How can a small protein grip a surface where oily side chains lie among charges of both signs? This site on adenylate kinase from an unclassified Bacteroidota bacterium mixes methionines with acidic and basic residues, so a binder must cover nonpolar patches without stranding charges. The starting design is a 63-residue minibinder. All structures here are modelled, and every verdict on binding is predicted from an interface score, not measured.

Target: MLNIIMFGPPGSGKGTQSKKITEQFGFKHLSTGDMLRFEMDQKTELGEKIRTGMDNGEYVSDKLAIQLIKKSIQKNRDKEGFVFDGFPRTKDQAKALDILLEEMHYDISILLALKVPESVLIKRLNERAKISGRGEDQGVEVIKKRLGIYNSKTKPVMDYYKAKNKLRLISGVGSVDDIFYHIHEEIVSLKIK

Starting binder: RETLFDYLDRKEAKGLLRFLKELADDDPEAQPAVQRIAAAIDRGESTADLFREFFDIYRRVNQ

Predicted starting complex, target first:
Amino acid sequence: MLNIIMFGPPGSGKGTQSKKITEQFGFKHLSTGDMLRFEMDQKTELGEKIRTGMDNGEYVSDKLAIQLIKKSIQKNRDKEGFVFDGFPRTKDQAKALDILLEEMHYDISILLALKVPESVLIKRLNERAKISGRGEDQGVEVIKKRLGIYNSKTKPVMDYYKAKNKLRLISGVGSVDDIFYHIHEEIVSLKIK
Amino acid sequence: RETLFDYLDRKEAKGLLRFLKELADDDPEAQPAVQRIAAAIDRGESTADLFREFFDIYRRVNQ
Repeated sequence: MLNIIMFGPPGSGKGTQSKKITEQFGFKHLSTGDMLRFEMDQKTELGEKIRTGMDNGEYVSDKLAIQLIKKSIQKNRDKEGFVFDGFPRTKDQAKALDILLEEMHYDISILLALKVPESVLIKRLNERAKISGRGEDQGVEVIKKRLGIYNSKTKPVMDYYKAKNKLRLISGVGSVDDIFYHIHEEIVSLKIK
Repeated sequence: RETLFDYLDRKEAKGLLRFLKELADDDPEAQPAVQRIAAAIDRGESTADLFREFFDIYRRVNQ
């Protein structure tokens, strides 16, 4: 089983690339939001435990996310791997994920981070903002702030996996297929190991 | 029709909202839905449909 963390700033195309990974390699896209929705809708035993635990005032959201991830992995052992999107977002979450996976005799294989020049991201996000009627100067400063927040939040997680030799930067410039070619090569390289 | 969203008391709804705030931290399109849930909790109004709406938006933006 290969377990991949996908990182990418707003406008990087991370969602498109994650979808191509799941389709091409038979991976499961992990969404803690979708899993929580399912547990609540279906009134599962885990959903009941989650609901009542919220009333007890002790919820570290990391514990909830880990419970949902564990159940998803157990239900999808037949998949070739997982694509983690939106979790982990902190170093503590990354450590908790590593502990869970080690208990299950798995690990994180790699963190793939899409790297896109700030100017390209500003252009992409400005094209979206023109529909909303915002001015380019105000849109540029808002976009730069969002990118700064993204970078500051992701750096501790990337440093954590870099120290484990599990970080790869992938250029997010080019066509969807050009970007995916590089992602494909990284995943194939991991499968040979 | 009957889900665990329909059984949340006020404390449970606040707890779920706290998780959703963190879940949606990077999703500005979902922030208005978070604020609607917060307002409904403060007013003692039903939240079940608002939670379901949040997850519909969240799924759409994270596809």

What does Asp9→Ser do in the binder's opening loop, where the aspartate lies near target Asp55?

Prediction: Computed binding goes up, and this mutant becomes the parent sequence. Ser9 makes no lasting contact, so the benefit probably comes from removing repulsion between two acids, although binder Glu12 now approaches target Asp55.

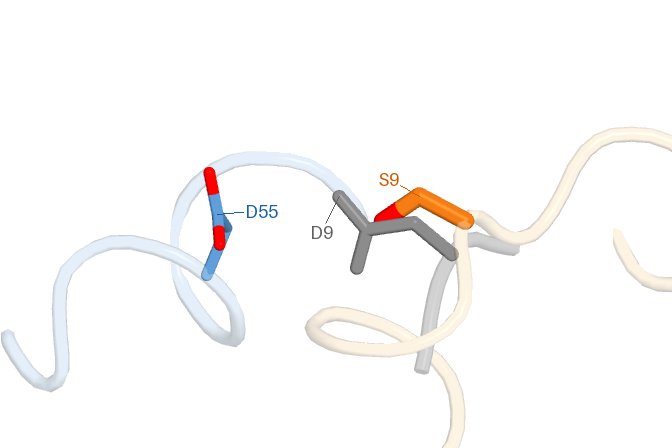
Asp9→Ser beside target Asp55, with the old side chain gray, the new one orange and target residues blue. The close-ups each come from a single predicted structure, whose polar contacts are dashed; only those that persist from model to model count as bonds in the text.

Does Arg59→Lys matter in helix 3, where the arginine grazes target Asp34?

Prediction: The score is essentially unchanged, and the parent sequence stays. Lysine keeps both the positive charge and the marginal contact, which may explain the tie.

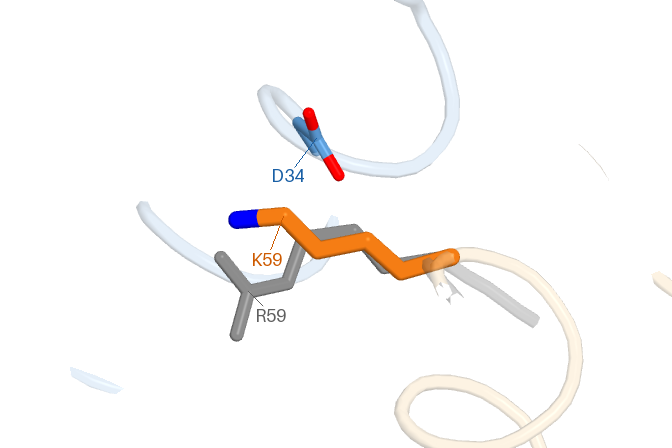
Arg59→Lys near target Asp34.

What about Leu4→Val with Tyr58→Arg? Loop residue Leu4 shares a backbone hydrogen bond with target Met40 and nestles against Met40, Lys43, Gly47 and Glu48; Tyr58, in helix 3, skims target Gly33.

Prediction: A large predicted loss. Val4 keeps the backbone bond but trades target Gly47 and Glu48 for Arg51, while Arg58 hardly engages. Shorter valine may fit less snugly, though either mutation could be responsible.

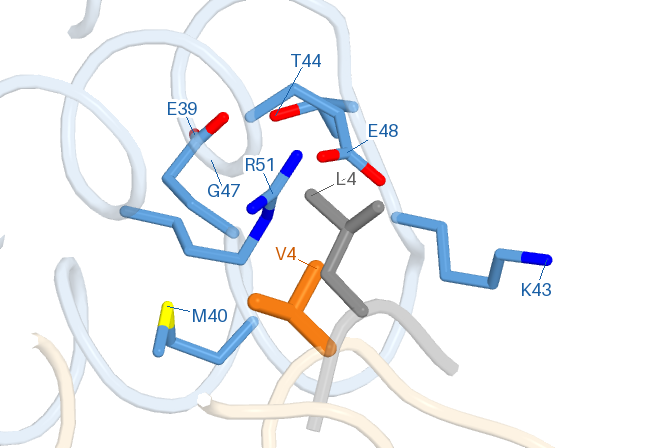
Leu4→Val among target Met40, Lys43, Gly47, Glu48 and Arg51.

How do Thr3→Ser, Gly15→Gln, Asp27→Glu and Arg59→Gln fare together? In the binder's loops, Thr3 rests on target Asp41 and Asp27 has no regular partner. In its helices, Gly15 and Arg59 brush target Met54 and Asp34, respectively.

Prediction: The mutant is superior by the score, and all four mutations carry forward. Ser3 retains its contact, Gln15 lies against target Met54, Glu27 forms a salt bridge with target Arg128, and Gln59 hydrogen-bonds to target Asp34 and Arg37. Longer reach at 15 and 27 may help, as may an amide able to partner both acid and base, but no mutation earns individual credit.

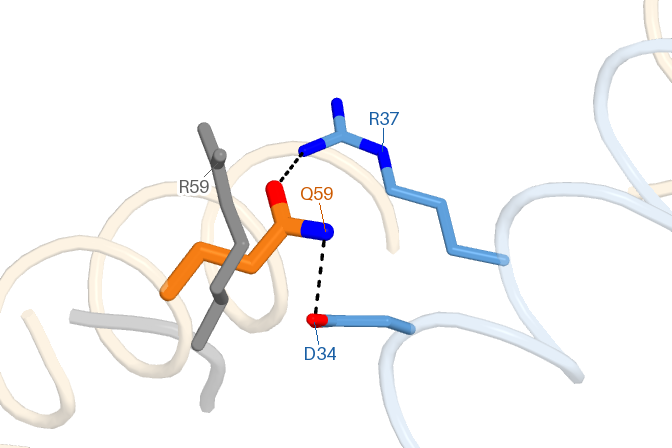
Arg59→Gln with target Asp34 and Arg37.

What follows from Glu12→Gly in helix 1, where the glutamate leans on target Arg51 and pairs with its charge?

Prediction: Computed binding goes down sharply. The binder cannot be placed reliably, so its new contacts are unknown. Giving up the salt bridge with nothing to compensate may loosen this region.

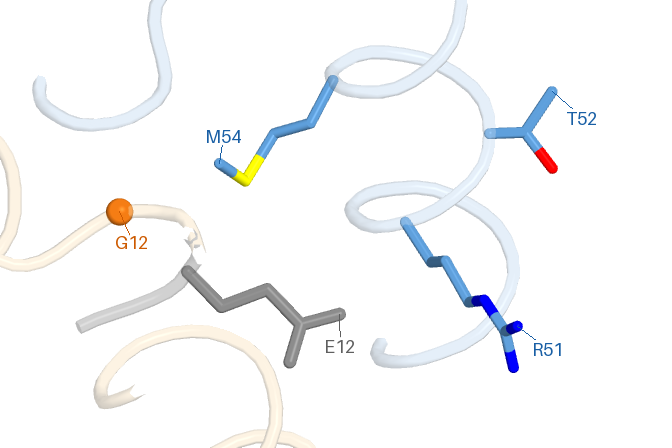
Glu12→Gly near target Arg51, Thr52 and Met54.

How does Tyr58→Leu compare, given the ring's faint contact with target Ser31, Gly33 and Asp34?

Prediction: It is computed to be unfavorable. Leu58 has no persistent target contact, and binder Glu27 and Glu29 lose their salt bridges to target Arg128. The ring may help position the binder.

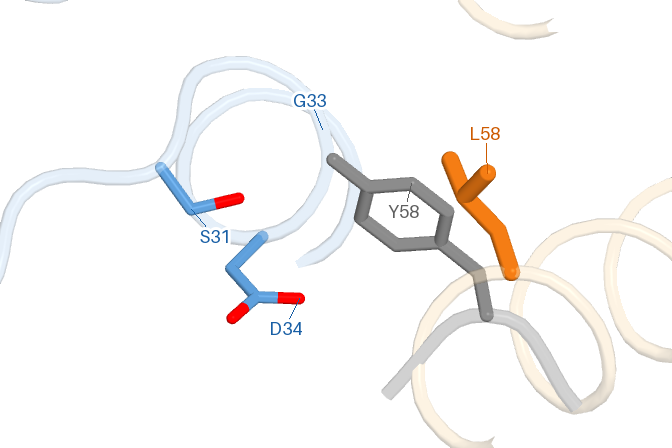
Tyr58→Leu beside target Ser31, Gly33 and Asp34.

What is the effect of Leu20→Ala, at a helix 1 position with no consistent target contact?

Prediction: A predicted loss. Alanine also stays clear of the target, yet salt bridges to target Arg89 and Arg128 disappear. Leucine's bulk perhaps supports the binder's own fold.

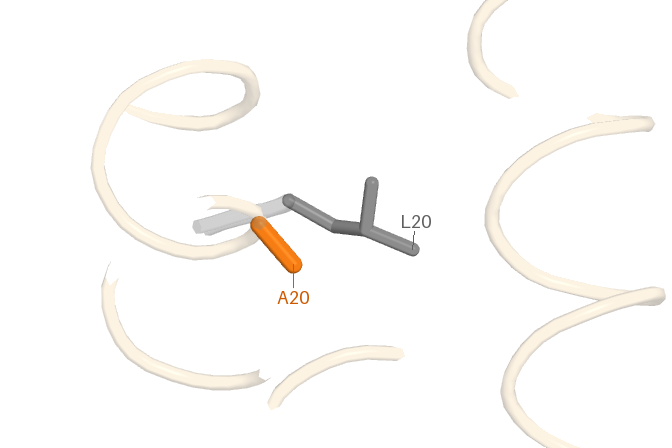
Leu20→Ala, with no target residue near enough to draw.

What happens with Tyr7→Lys and Leu23→Gln? Loop residue Tyr7 lightly meets target Lys43 and Arg51, while Leu23, in helix 1, sits against target Gly33.

Prediction: This mutant is far inferior by the score. Lys7 forms a salt bridge with target Glu48 and Gln23 hydrogen-bonds to target Thr32, but the bridges to target Arg128 vanish. Burying a polar amide may cost more than its bond repays, though this pair cannot settle the cause.

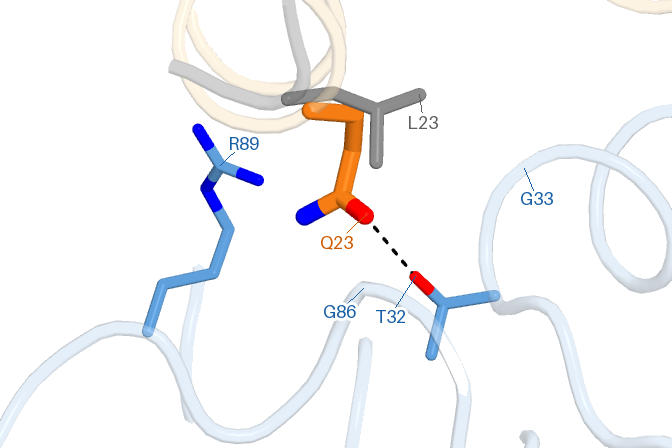
Leu23→Gln among target Thr32, Gly33, Gly86 and Arg89.

And Phe5→Met, Asp25→Trp, Arg52→Asp and Gln59→Glu? In the loops, Phe5 covers target Met40, and Asp25 pairs with target Arg89 and Lys153. In helix 3, Arg52 grazes target Arg37, and Gln59 bonds to target Asp34 and Arg37.

Prediction: The combination is computed to be strongly unfavorable. Met5 keeps its contact, and Trp25 replaces salt bridges with packing. Both new acids pair with target Arg37, but Asp52 nears target Asp41 and Glu59 nears target Asp34. Lost charge pairs and added repulsion plausibly contribute.

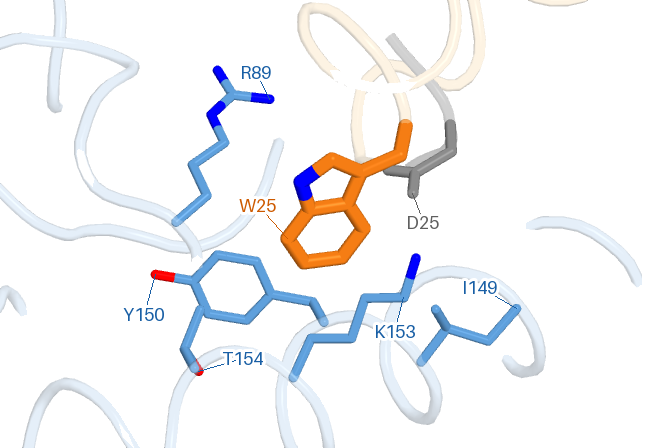
Asp25→Trp with target Arg89, Ile149, Tyr150 and Lys153.

What comes of Phe5→Leu, Tyr7→Ser, Glu27→Phe and Arg52→Asp? On the target, the old residues respectively cover Met40, brush Lys43 and Arg51, pair with Arg128 and skim Arg37.

Prediction: Computed binding goes down steeply. Leu5 still meets target Met40 and Ser7 remains peripheral, but Phe27 finds no partner. Asp52 again lies by target Arg37 and Asp41. The missing Glu27 salt bridge and neighboring acids are possible causes, neither tested alone.

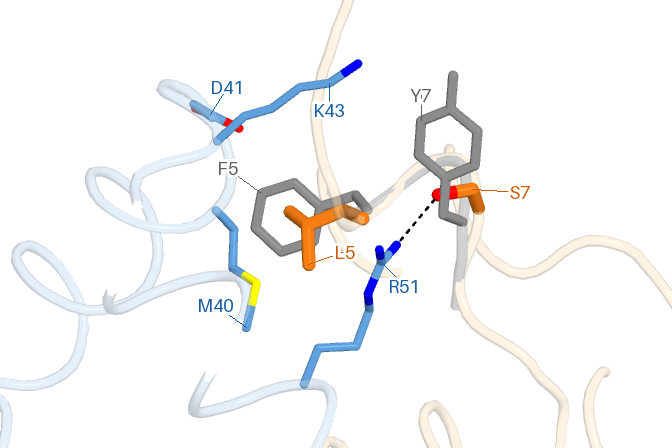
Phe5→Leu and Tyr7→Ser near target Met40, Asp41, Lys43 and Arg51.

What does Arg52→Leu do by itself, when the arginine only just reaches target Arg37?

Prediction: The predicted loss is large. Leu52 glances off target Arg37 and Asp41, while distant contacts with target Arg128 and Lys153 drop away. The local contacts do not explain so large an effect.

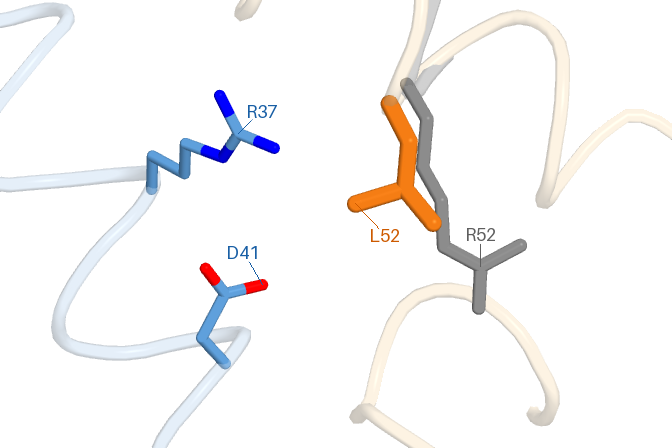
Arg52→Leu beside target Arg37 and Asp41.

How does Leu23→Gln fare alongside Asp26→Gly? Leu23 rests on target Gly33, and loop residue Asp26 skirts target Pro10, Arg146, Ile149 and Tyr150.

Prediction: By the score, it is far inferior to the parent sequence. Gln23 again bonds to target Thr32, Gly26 makes little contact, and salt bridges to target Arg89 and Arg128 are lost. Suspicion of Gln23 grows, though glycine could also slacken the loop.

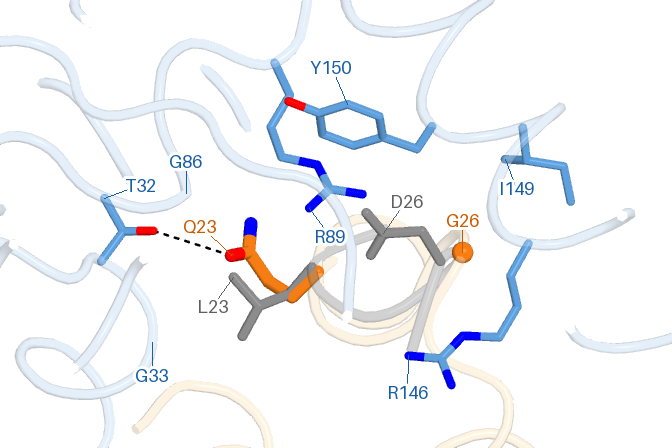
Leu23→Gln and Asp26→Gly with target Thr32, Gly33, Arg146 and Ile149.

What about Ile57→Lys in helix 3, where isoleucine lightly touches target Arg134?

Prediction: This is computed to be highly unfavorable. Lys57 holds no target contact, and binder Gln59 and Glu27 lose their bonds to target Asp34 and Arg128. A charge here may disturb helix packing or be repelled by the nearby arginine.

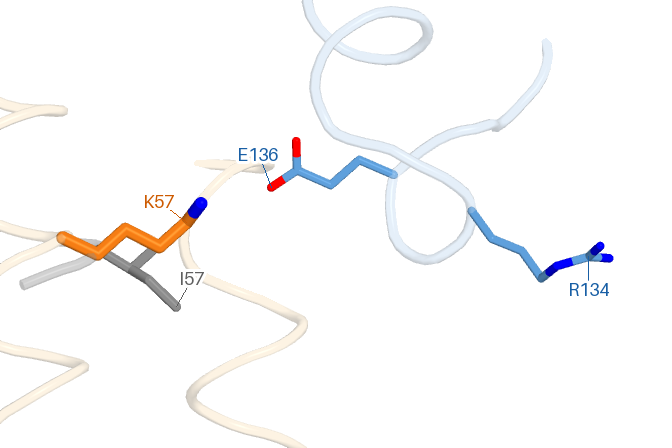
Ile57→Lys near target Arg134 and Glu136.

What if Tyr7→Lys accompanies Glu12→Gly? Tyr7 brushes target Lys43 and Arg51, and Glu12 forms a salt bridge with that same arginine.

Prediction: A predicted gain, and both mutations join the parent sequence. Lys7 pairs with target Glu48 and lies along Arg51, while binder Leu4 reaches target Arg51 and binder Ser9 gains a backbone hydrogen bond to target Asp55. Since Glu12→Gly alone scores poorly, Lys7 makes the difference in this background. It probably supplies a replacement anchor, while tiny Gly12 may let the loop settle closer.

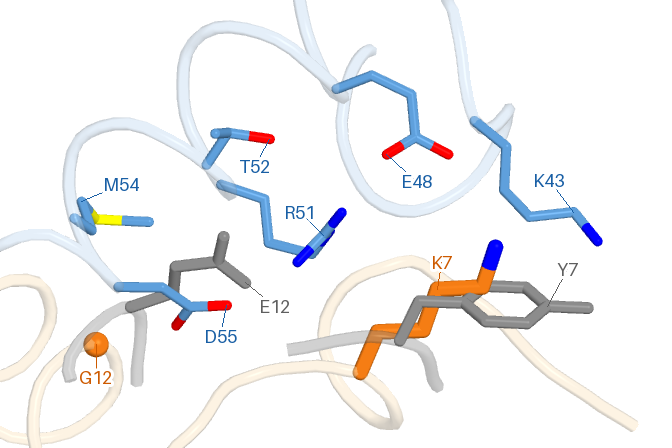
Tyr7→Lys and Glu12→Gly among target Lys43, Glu48, Arg51 and Asp55.

What do Gly12→Ser and Gln15→Arg bring to helix 1? Gly12 scarcely meets target Met54 and Asp55, while Gln15 lies against target Met54, Gly57 and Glu58.

Prediction: Computed binding goes down. Ser12 hydrogen-bonds to target Arg51 and Asp55, and Arg15 to the backbone of target Met54. However, binder Ser9 and Lys11 lose contacts with target Asp55 and Asn56, so the new bonds may displace a better arrangement.

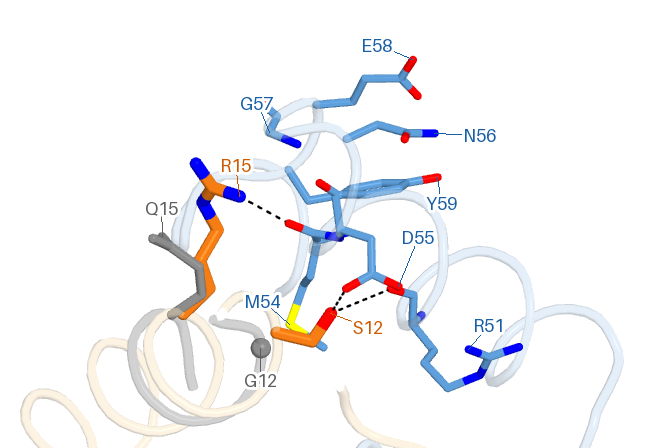
Gly12→Ser and Gln15→Arg with target Arg51, Met54, Asp55 and Glu58.

The best design, far superior to the start by the score and modelled with a confident interface, carries Thr3→Ser, Tyr7→Lys, Asp9→Ser, Glu12→Gly, Gly15→Gln, Asp27→Glu and Arg59→Gln.

Final binder: RESLFDKLSRKGAKQLLRFLKELADDEPEAQPAVQRIAAAIDRGESTADLFREFFDIYQRVNQ

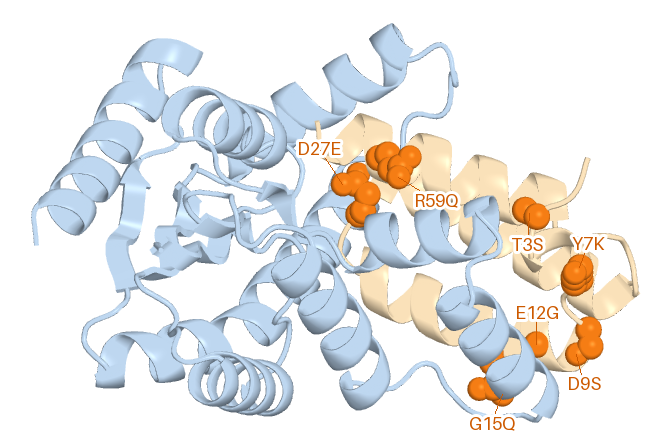
The final complex, with the target pale blue, the binder pale orange and side chains that differ from the start as orange spheres.

What does this target want from a binder? The predictions favor nonpolar binder residues Leu4, Phe5 and Leu8 around target Met40, Leu16 on target Met54, and Phe19 and Phe55 by target Leu36 and Gly33. They favor matched charges: binder Asp25 with target Arg89 and Lys153, Glu27 and Glu29 with target Arg128, Asp56 with target Arg37, and Lys7, accompanied by Gly12, with target Glu48. Neutral polar Ser9 and Gln59 suit the positions facing target Asp55 and Asp34.

They disfavor an acid at binder position 9, trimming Leu20 or Tyr58, leucine at 52, lysine at 57 and, less certainly, glutamine at 23. Residues that hardly meet the target can still matter, and a new hydrogen bond must be weighed against the contacts lost with it.